The target is a DUF5678 domain-containing protein from Cytophagia.

Target sequence: MINNSSHNWINNNKQRLRYYKRKYIAYTLEDGIIAYNDELQDLPIEAKKIKEHFVVHYVNPLMFKTRILPIHFKTVKTHD

Starting nanobody, numbered sequentially along the chain: EVQLLESGGGLVQPGGSLRLSCAASGRTSLNGEAAWFRQAPGKERELVSEILPSGRTLYADSVKGRFTISRDNSKNTLYLQMNSLKPEDTAVYYCNALILSGFDAPWYWGQGTLVTVSS

Modelled complex:
């Protein structure tokens, strides 16, 4: 089932996510970003020190491109 | 209501140092994601530094090695130590924090504190 709050969080926080390009982040709605790592396998180890439940997201640099792509490309799967 | 209040700005010579403080009011805790942003005249607001609940930090490339973000939980206060200041650091500096309020954890912004680096 899609969680609109989690989807909206990424879109609403794009400004700060520019600084996490090419990193995996873990976040919660109540704490914000709680961990980040270049390697996916290391991320949950760090995040679990802070919270038991969190959302993982890869910050793809393409999400910050200008609107020169007139047709959306479904190359990034949003997690719902 | 929750308020974030910055202090510590001022006029300083190139190469100088300043320490900014951001105090959270009320029955709040600065234990979530918290950050400093800055905005120079005519420019978009940009992230300077961020501190995560783990204590891990992130810095904009332009300030790495010169600025240090920290948090004092006993004082519910976020700090930015700014060393080796340059004219390019001139801006209004804003405190920004995610603070749980009822059912939501909205982002809060301070009013800003002006830092001017000039001879």
């Amino acid at each position: 089932m899609i969680n609109n709050s989690s989807h909206n969080w990424i879109n609403n926080n794009k400004q700060r996510l520019r600084y996490y390009k090419r990193k995996y982040i873990a976040y919660t709605l109540e704490d914000g970003i709680i961990a980040y790592n270049d390697e996916l396998q290391d991320l949950p180890i760090e995040a679990k020190k802070i919270k038991e439940h969190f959302v993982v997201h890869y910050v793809n640099p393409l999400m910050f491109k200008t609107r020169i792509l007139p047709i959306h490309f479904k190359t990034v799967k949003t997690h719902d | 209501e929750v308020q974030l209040l910055e202090s510590g700005g001022g006029l300083v010579q190139p190469g100088g140092s300043l320490r900014l403080s951001c105090a959270a009011s009320g029955r709040t805790s600065l234990n979530g994601e918290a950050a400093w942003f800055r905005q120079a005249p005519g420019k978009e607001r940009e992230l300077v530094s961020e501190i995560l609940p783990s204590g891990r930090t992130l810095y904009a490339d332009s300030v790495k090695g010169r600025f240090t973000i920290s948090r004092d939980n006993s004082k519910n206060t976020l700090y930015l130590q700014m060393n080796s200041l340059k004219p390019e650091d001139t801006a209004v500096y804003y405190c920004n924090a995610l603070i749980l309020s009822g059912f939501d954890a909205p982002w809060y912004w301070g009013q800003g504190t002006l830092v001017t680096v000039s001879s």

All structures and outcomes here were computed, so any change in binding is a prediction rather than a measurement.

## Round 1: E50R, T57R, L58M

Swapping in E50R, T57R and L58M, all in CDR2, gave a large predicted loss against the starting design, with no reliable pose. The binder's E50 had formed a salt bridge with target R16 and a hydrogen bond to target Y20. T57 had hydrogen bonded through its backbone to target Y36, and L58 had rested against target Y19 and Y20. Putting a positive charge opposite R16 was the obvious suspect, though the three swaps were not tested separately.

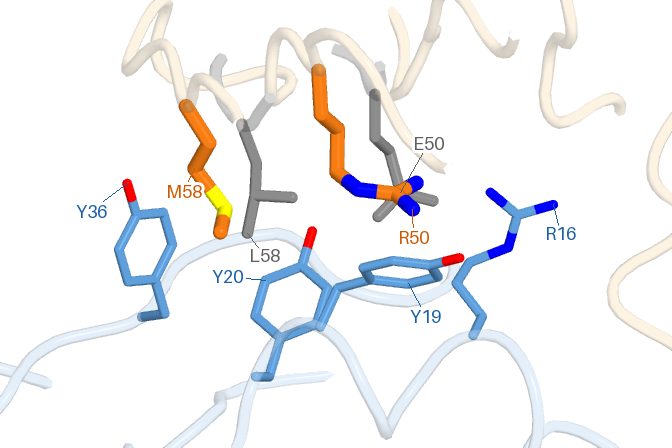
E50R and L58M near target R16, Y19, Y20 and Y36, with old side chains gray, new ones orange and target residues blue. Each close-up shows one of several predicted models, with close polar atoms joined by dashes; the text follows the consensus of the predictions, so the two can differ.

## Round 2: L52F

With L52F alone, the predicted effect was strongly negative. This CDR2 leucine had nestled against target I33 and Y36, and the phenylalanine variant could not be placed with confidence. Both side chains are hydrophobic, so the likely problem was shape: a larger, rigid ring may not fit where a branched aliphatic group did.

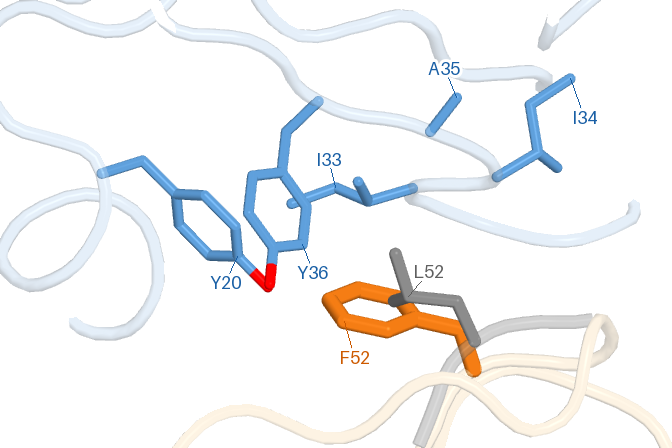
L52F beside target I33, I34, A35 and Y36.

## Round 3: L52D, N96S, L98A

The combination of L52D, N96S and L98A came out far behind in the prediction and lacked a dependable pose. Aspartate brought a charge to the leucine's hydrophobic spot by target I33. In CDR3, N96 had hydrogen bonded to target R16 and L98 had lain against target E30 and D31, and both replacements had less reach. Any of these could have contributed.

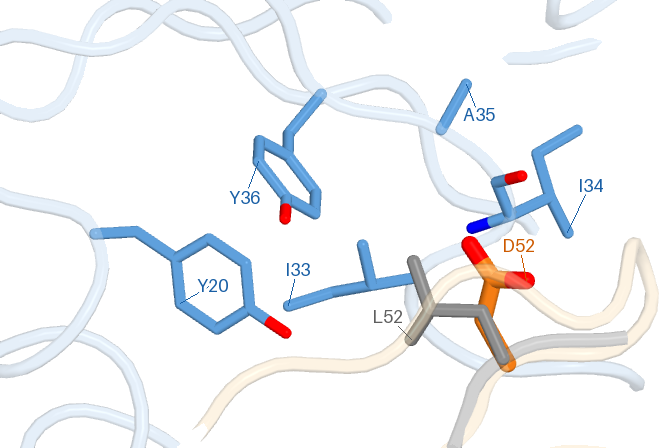
L52D near target I33 and Y36, with the variant laid onto the earlier design's pose.

## Round 4: R56G, L98A

Pairing R56G with L98A produced a large predicted loss, and the binding mode became uncertain. R56 in CDR2 had lain along target Y36, hydrogen bonded to its side chain and backbone, and made a salt bridge with target E46. Glycine has no side chain to do that work. This seemed the likelier cause, although the shortened residue 98 may have added to it.

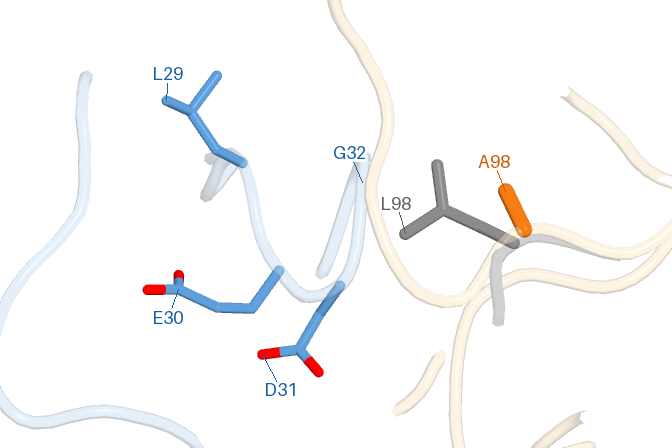
L98A next to target L29, E30, D31 and G32.

## Round 5: L100I

The CDR3 swap L100I came out behind in the prediction. The leucine had only grazed target E30, yet the isoleucine variant had no trustworthy pose. So marginal a contact did not explain the loss, and the starting design remained the incumbent.

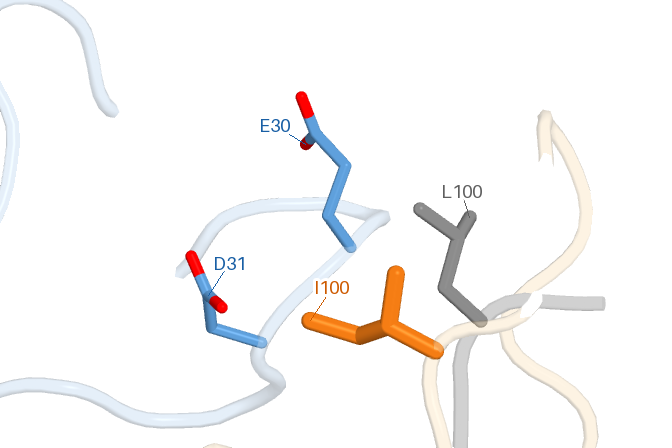
L100I near target E30 and D31.

## Round 6: L52Q, L58I

For L52Q with L58I, the predicted effect was heavily negative, and no clear pose emerged. Glutamine put a polar amide where leucine had met target I33 and Y36. Isoleucine kept position 58 hydrophobic but changed the shape presented to target Y19 and Y20. Poorer packing at either site was plausible.

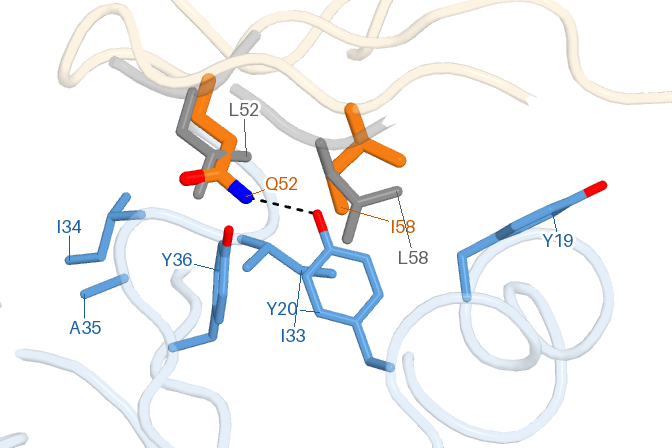
L52Q and L58I with target Y19, Y20, I33 and Y36.

## Round 7: E33Q

E33Q in CDR1 gave a predicted gain and became the incumbent. Like the glutamate, the glutamine made a backbone-to-backbone hydrogen bond with target D31, bonded to the backbone of target I33, and sat against target G32 and I33. The salt bridge to target R16 disappeared, as did the contact between binder L98 and target E30.

Those losses did not account for an improvement. Possibly a neutral amide was easier to bury near the acidic target D31, while binder E50 still supplied a countercharge for R16.

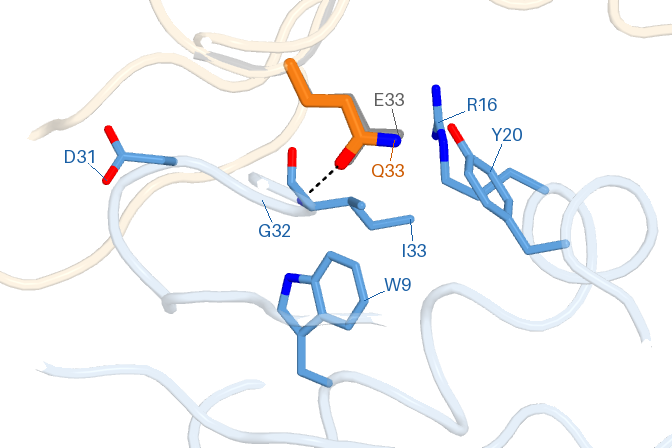
E33Q with target R16, D31, G32 and I33, the old binder laid onto the new pose.

## Round 8: E50D, P53G, N96R

Adding E50D, P53G and N96R to the incumbent led to a large predicted loss, with no convincing placement on the target. Aspartate kept the charge at 50 but may have been too short to reach target R16 and Y20. Glycine removed the CDR2 proline ring that had touched target I34. Arginine at 96 replaced a hydrogen-bond partner of R16 with a like charge. Their separate costs were unknown.

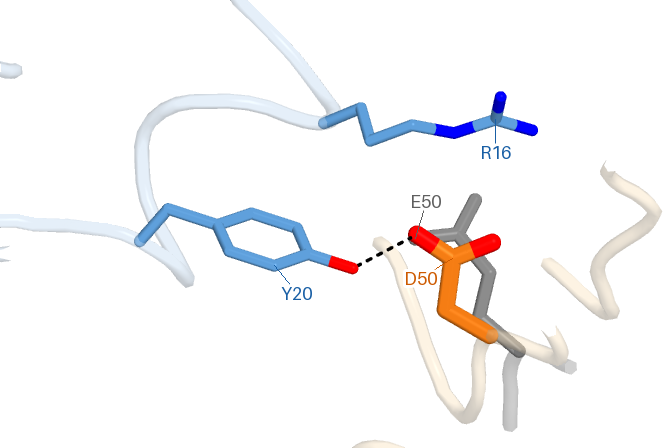
E50D facing target R16 and Y20.

## Round 9: Q33V, L52F, A105K

Q33V, L52F and A105K together fell far behind in the prediction, leaving the pose unresolved. Valine could not offer the glutamine's side-chain hydrogen bond to the backbone of target I33. Lysine replaced a small CDR3 alanine that had touched target E30, which might look like a useful charge pairing. However, L52F had already been very costly alone, so little could be learned about the other two.

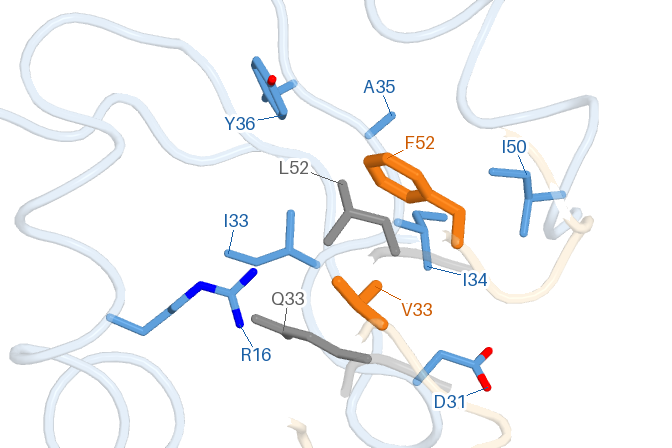
L52F and Q33V near target D31, I33, I34 and Y36.

## Round 10: L52W, T57Q, L98F

The predicted effect of L52W, T57Q and L98F was sharply negative, and the model settled on no firm pose. In the incumbent, T57 only brushed target Y36, while L98 leaned on target D31. Tryptophan at 52 was even bulkier than phenylalanine, so crowding by target I33 and Y36 was a reasonable guess, though it was not isolated.

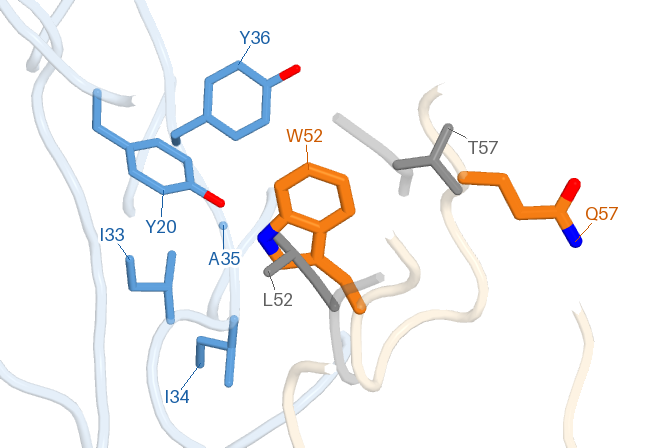
L52W and T57Q beside target I33, A35 and Y36.

## Round 11: N31T, A34L, L98S

N31T and A34L in CDR1, together with L98S, came out ahead in the prediction, and all three were carried forward. Neither CDR1 position had a steady target contact before or after, and serine gave up the leucine's packing against target D31.

The pose shifted instead. Binder L52 traded its contact with target Y36 for one with I34, and binder P53 took over from S54 in touching target I50. S54 gained a backbone-to-backbone hydrogen bond with target I34, while Q33 lost its own with target D31. The gain may have come from CDR2 seating better along the target's strand, but no single swap could be credited.

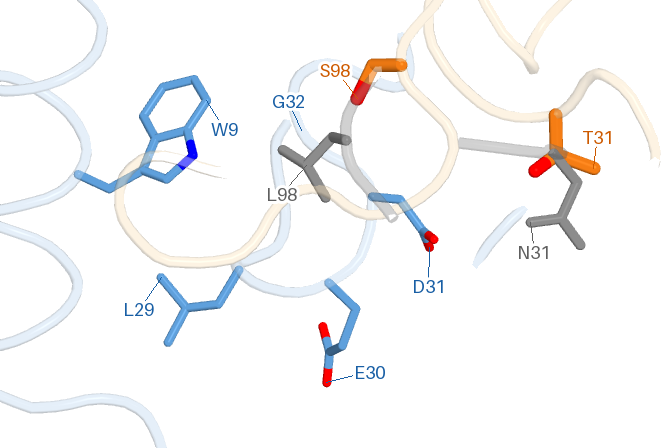
L98S and N31T near target W9, E30, D31 and G32.

## Round 12: L100T

L100T left predicted binding essentially unchanged, so the incumbent stayed. Where leucine had skimmed target E30, threonine made a hydrogen bond to target D31. A hydroxyl suits an acidic neighbour, but the bond may only have repaid the cost of displacing water.

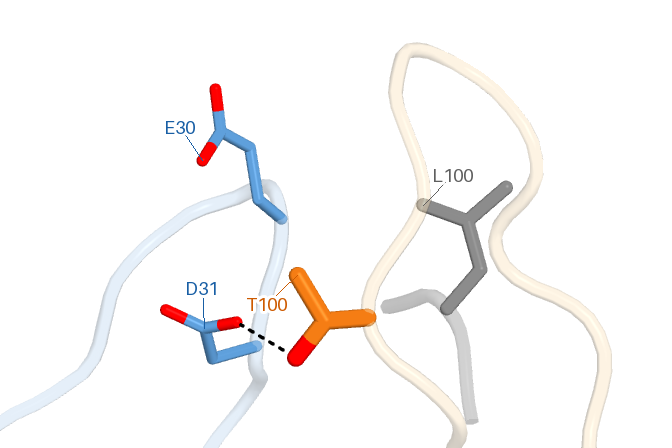
L100T beside target E30 and D31.

## Round 13: L100T, A105P

Combining L100T with A105P brought a predicted gain and a new incumbent. T100 again hydrogen bonded to target D31 and now also pressed against target E30. The alanine at 105 had by then lost steady contact with the target, whereas proline reached E30. Between the two swaps, binder D104 gained a backbone-to-backbone hydrogen bond with target L29.

Since L100T alone had been neutral, the proline made the difference, either by itself or in partnership with the threonine. Its ring restricts the backbone and may have held CDR3 in a shape matching this target loop.

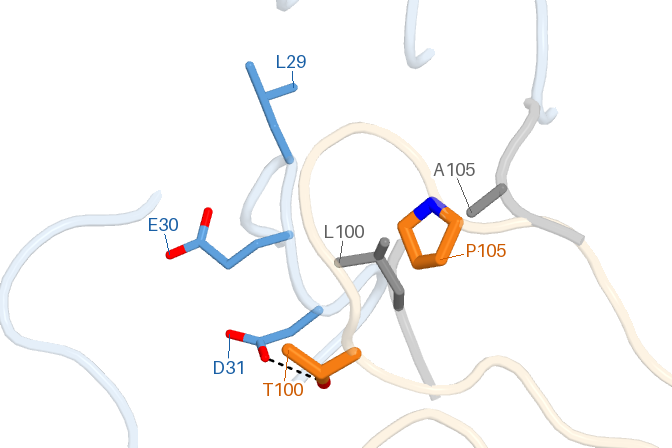
L100T and A105P against target L29, E30 and D31.

## Round 14: L52Y, S98A

A large predicted loss followed L52Y with S98A, and the variant could not be docked reliably. L52 had been tucked against target I33, I34 and A35, while S98 had made only glancing contact with target D31. The tyrosine was the likelier culprit, in line with the other rings tried at 52.

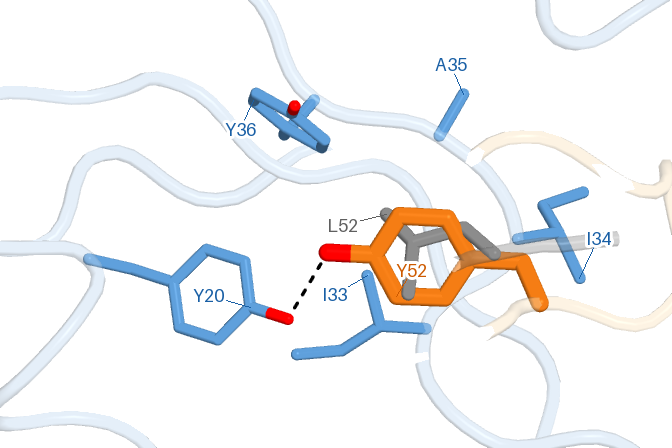
L52Y beside target I33, I34, A35 and Y36.

## Round 15: L52Y, R56N, D104G

L52Y, R56N and D104G came out far behind in the prediction, without a credible pose. Besides the ring at 52, asparagine lacked the charge and length with which R56 had engaged target E46 and Y36. D104 had hydrogen bonded to target N13 and, through its backbone, to target L29. Glycine removed its side chain and may have loosened the loop. The blame could not be divided.

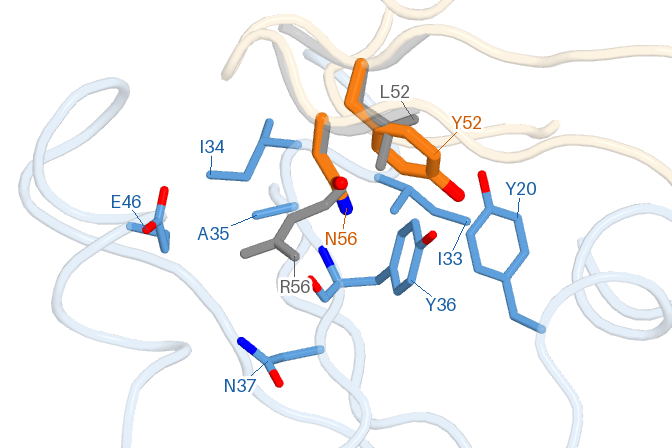
L52Y and R56N near target I33, Y36 and E46, with the variant laid onto the earlier design's pose.

## Round 16: Q33P, P53A, S54P

With Q33P, P53A and S54P, the predicted effect was strongly negative and the pose was undetermined. Q33 had hydrogen bonded to the backbone of target I33, and P53 had touched target I34 and I50. S54 had made two hydrogen bonds to the I34 backbone and rested on target A35. Proline has neither a backbone NH nor a polar side chain, so it was probably a poor partner for this strand at either 33 or 54.

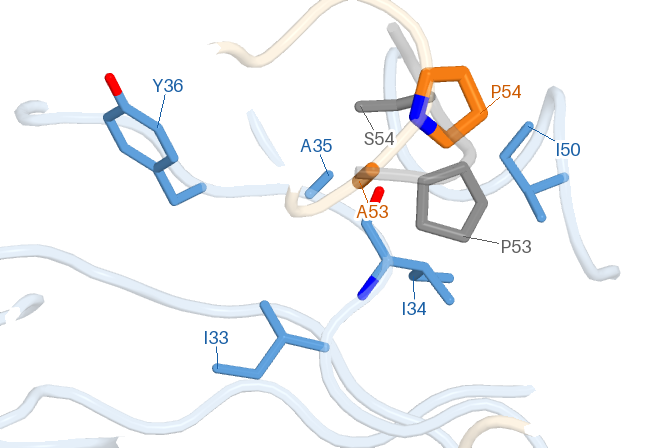
S54P and P53A near target I34, A35 and I50, with the variant laid onto the earlier design's pose.

## The resulting design

The best design was the round 13 incumbent, carrying N31T, E33Q, A34L, L98S, L100T and A105P. It came out far ahead of the start in the prediction, with a confidently modelled interface.

Final sequence: EVQLLESGGGLVQPGGSLRLSCAASGRTSLTGQLAWFRQAPGKERELVSEILPSGRTLYADSVKGRFTISRDNSKNTLYLQMNSLKPEDTAVYYCNASITSGFDPPWYWGQGTLVTVSS

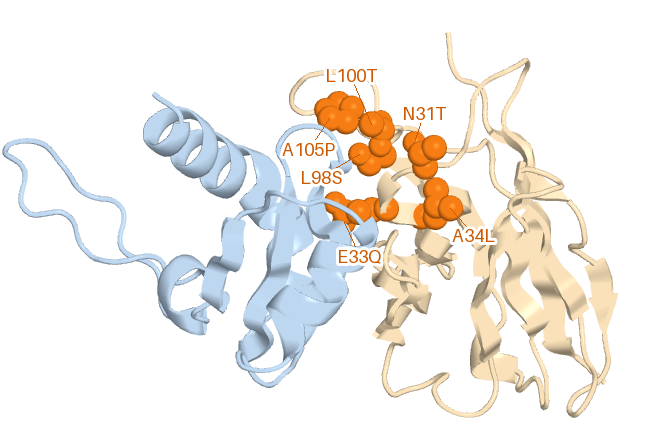
The final complex, with the target pale blue, the binder pale orange and side chains that differ from the start as orange spheres.

## What this target wants

The predictions favor keeping CDR2 as it began. Along the target's I33 to Y36 strand, that means leucine at 52, a compact ring at 53, a small hydrogen bonder at 54, and a long cation at 56 that reaches target E46. Around target R16, Y19 and Y20, they favor glutamate at 50 and a neutral hydrogen bonder at 96, surrounded by the binder's hydrophobic F37, L47, L58 and W107. Of all these positions, only 52 was changed alone.

The predictions also favor a neutral amide over an acid at binder position 33. Against the target's L29 to D31 loop, they favor a small hydroxyl at 100 paired with proline at 105, with F103 touching target L29 and D104 bonding to target L29 and N13. These accompanied T31, L34 and S98, whose benefit appeared only as a group.

The clearest thing to avoid is replacing L52, since every variant with an aromatic, polar or charged residue there gave a large predicted loss. Isoleucine at 100 was also disfavored. On evidence from combined swaps only, the predictions discourage positive charges facing target R16, shortening R56, and prolines where the binder hydrogen bonds to the target's strand.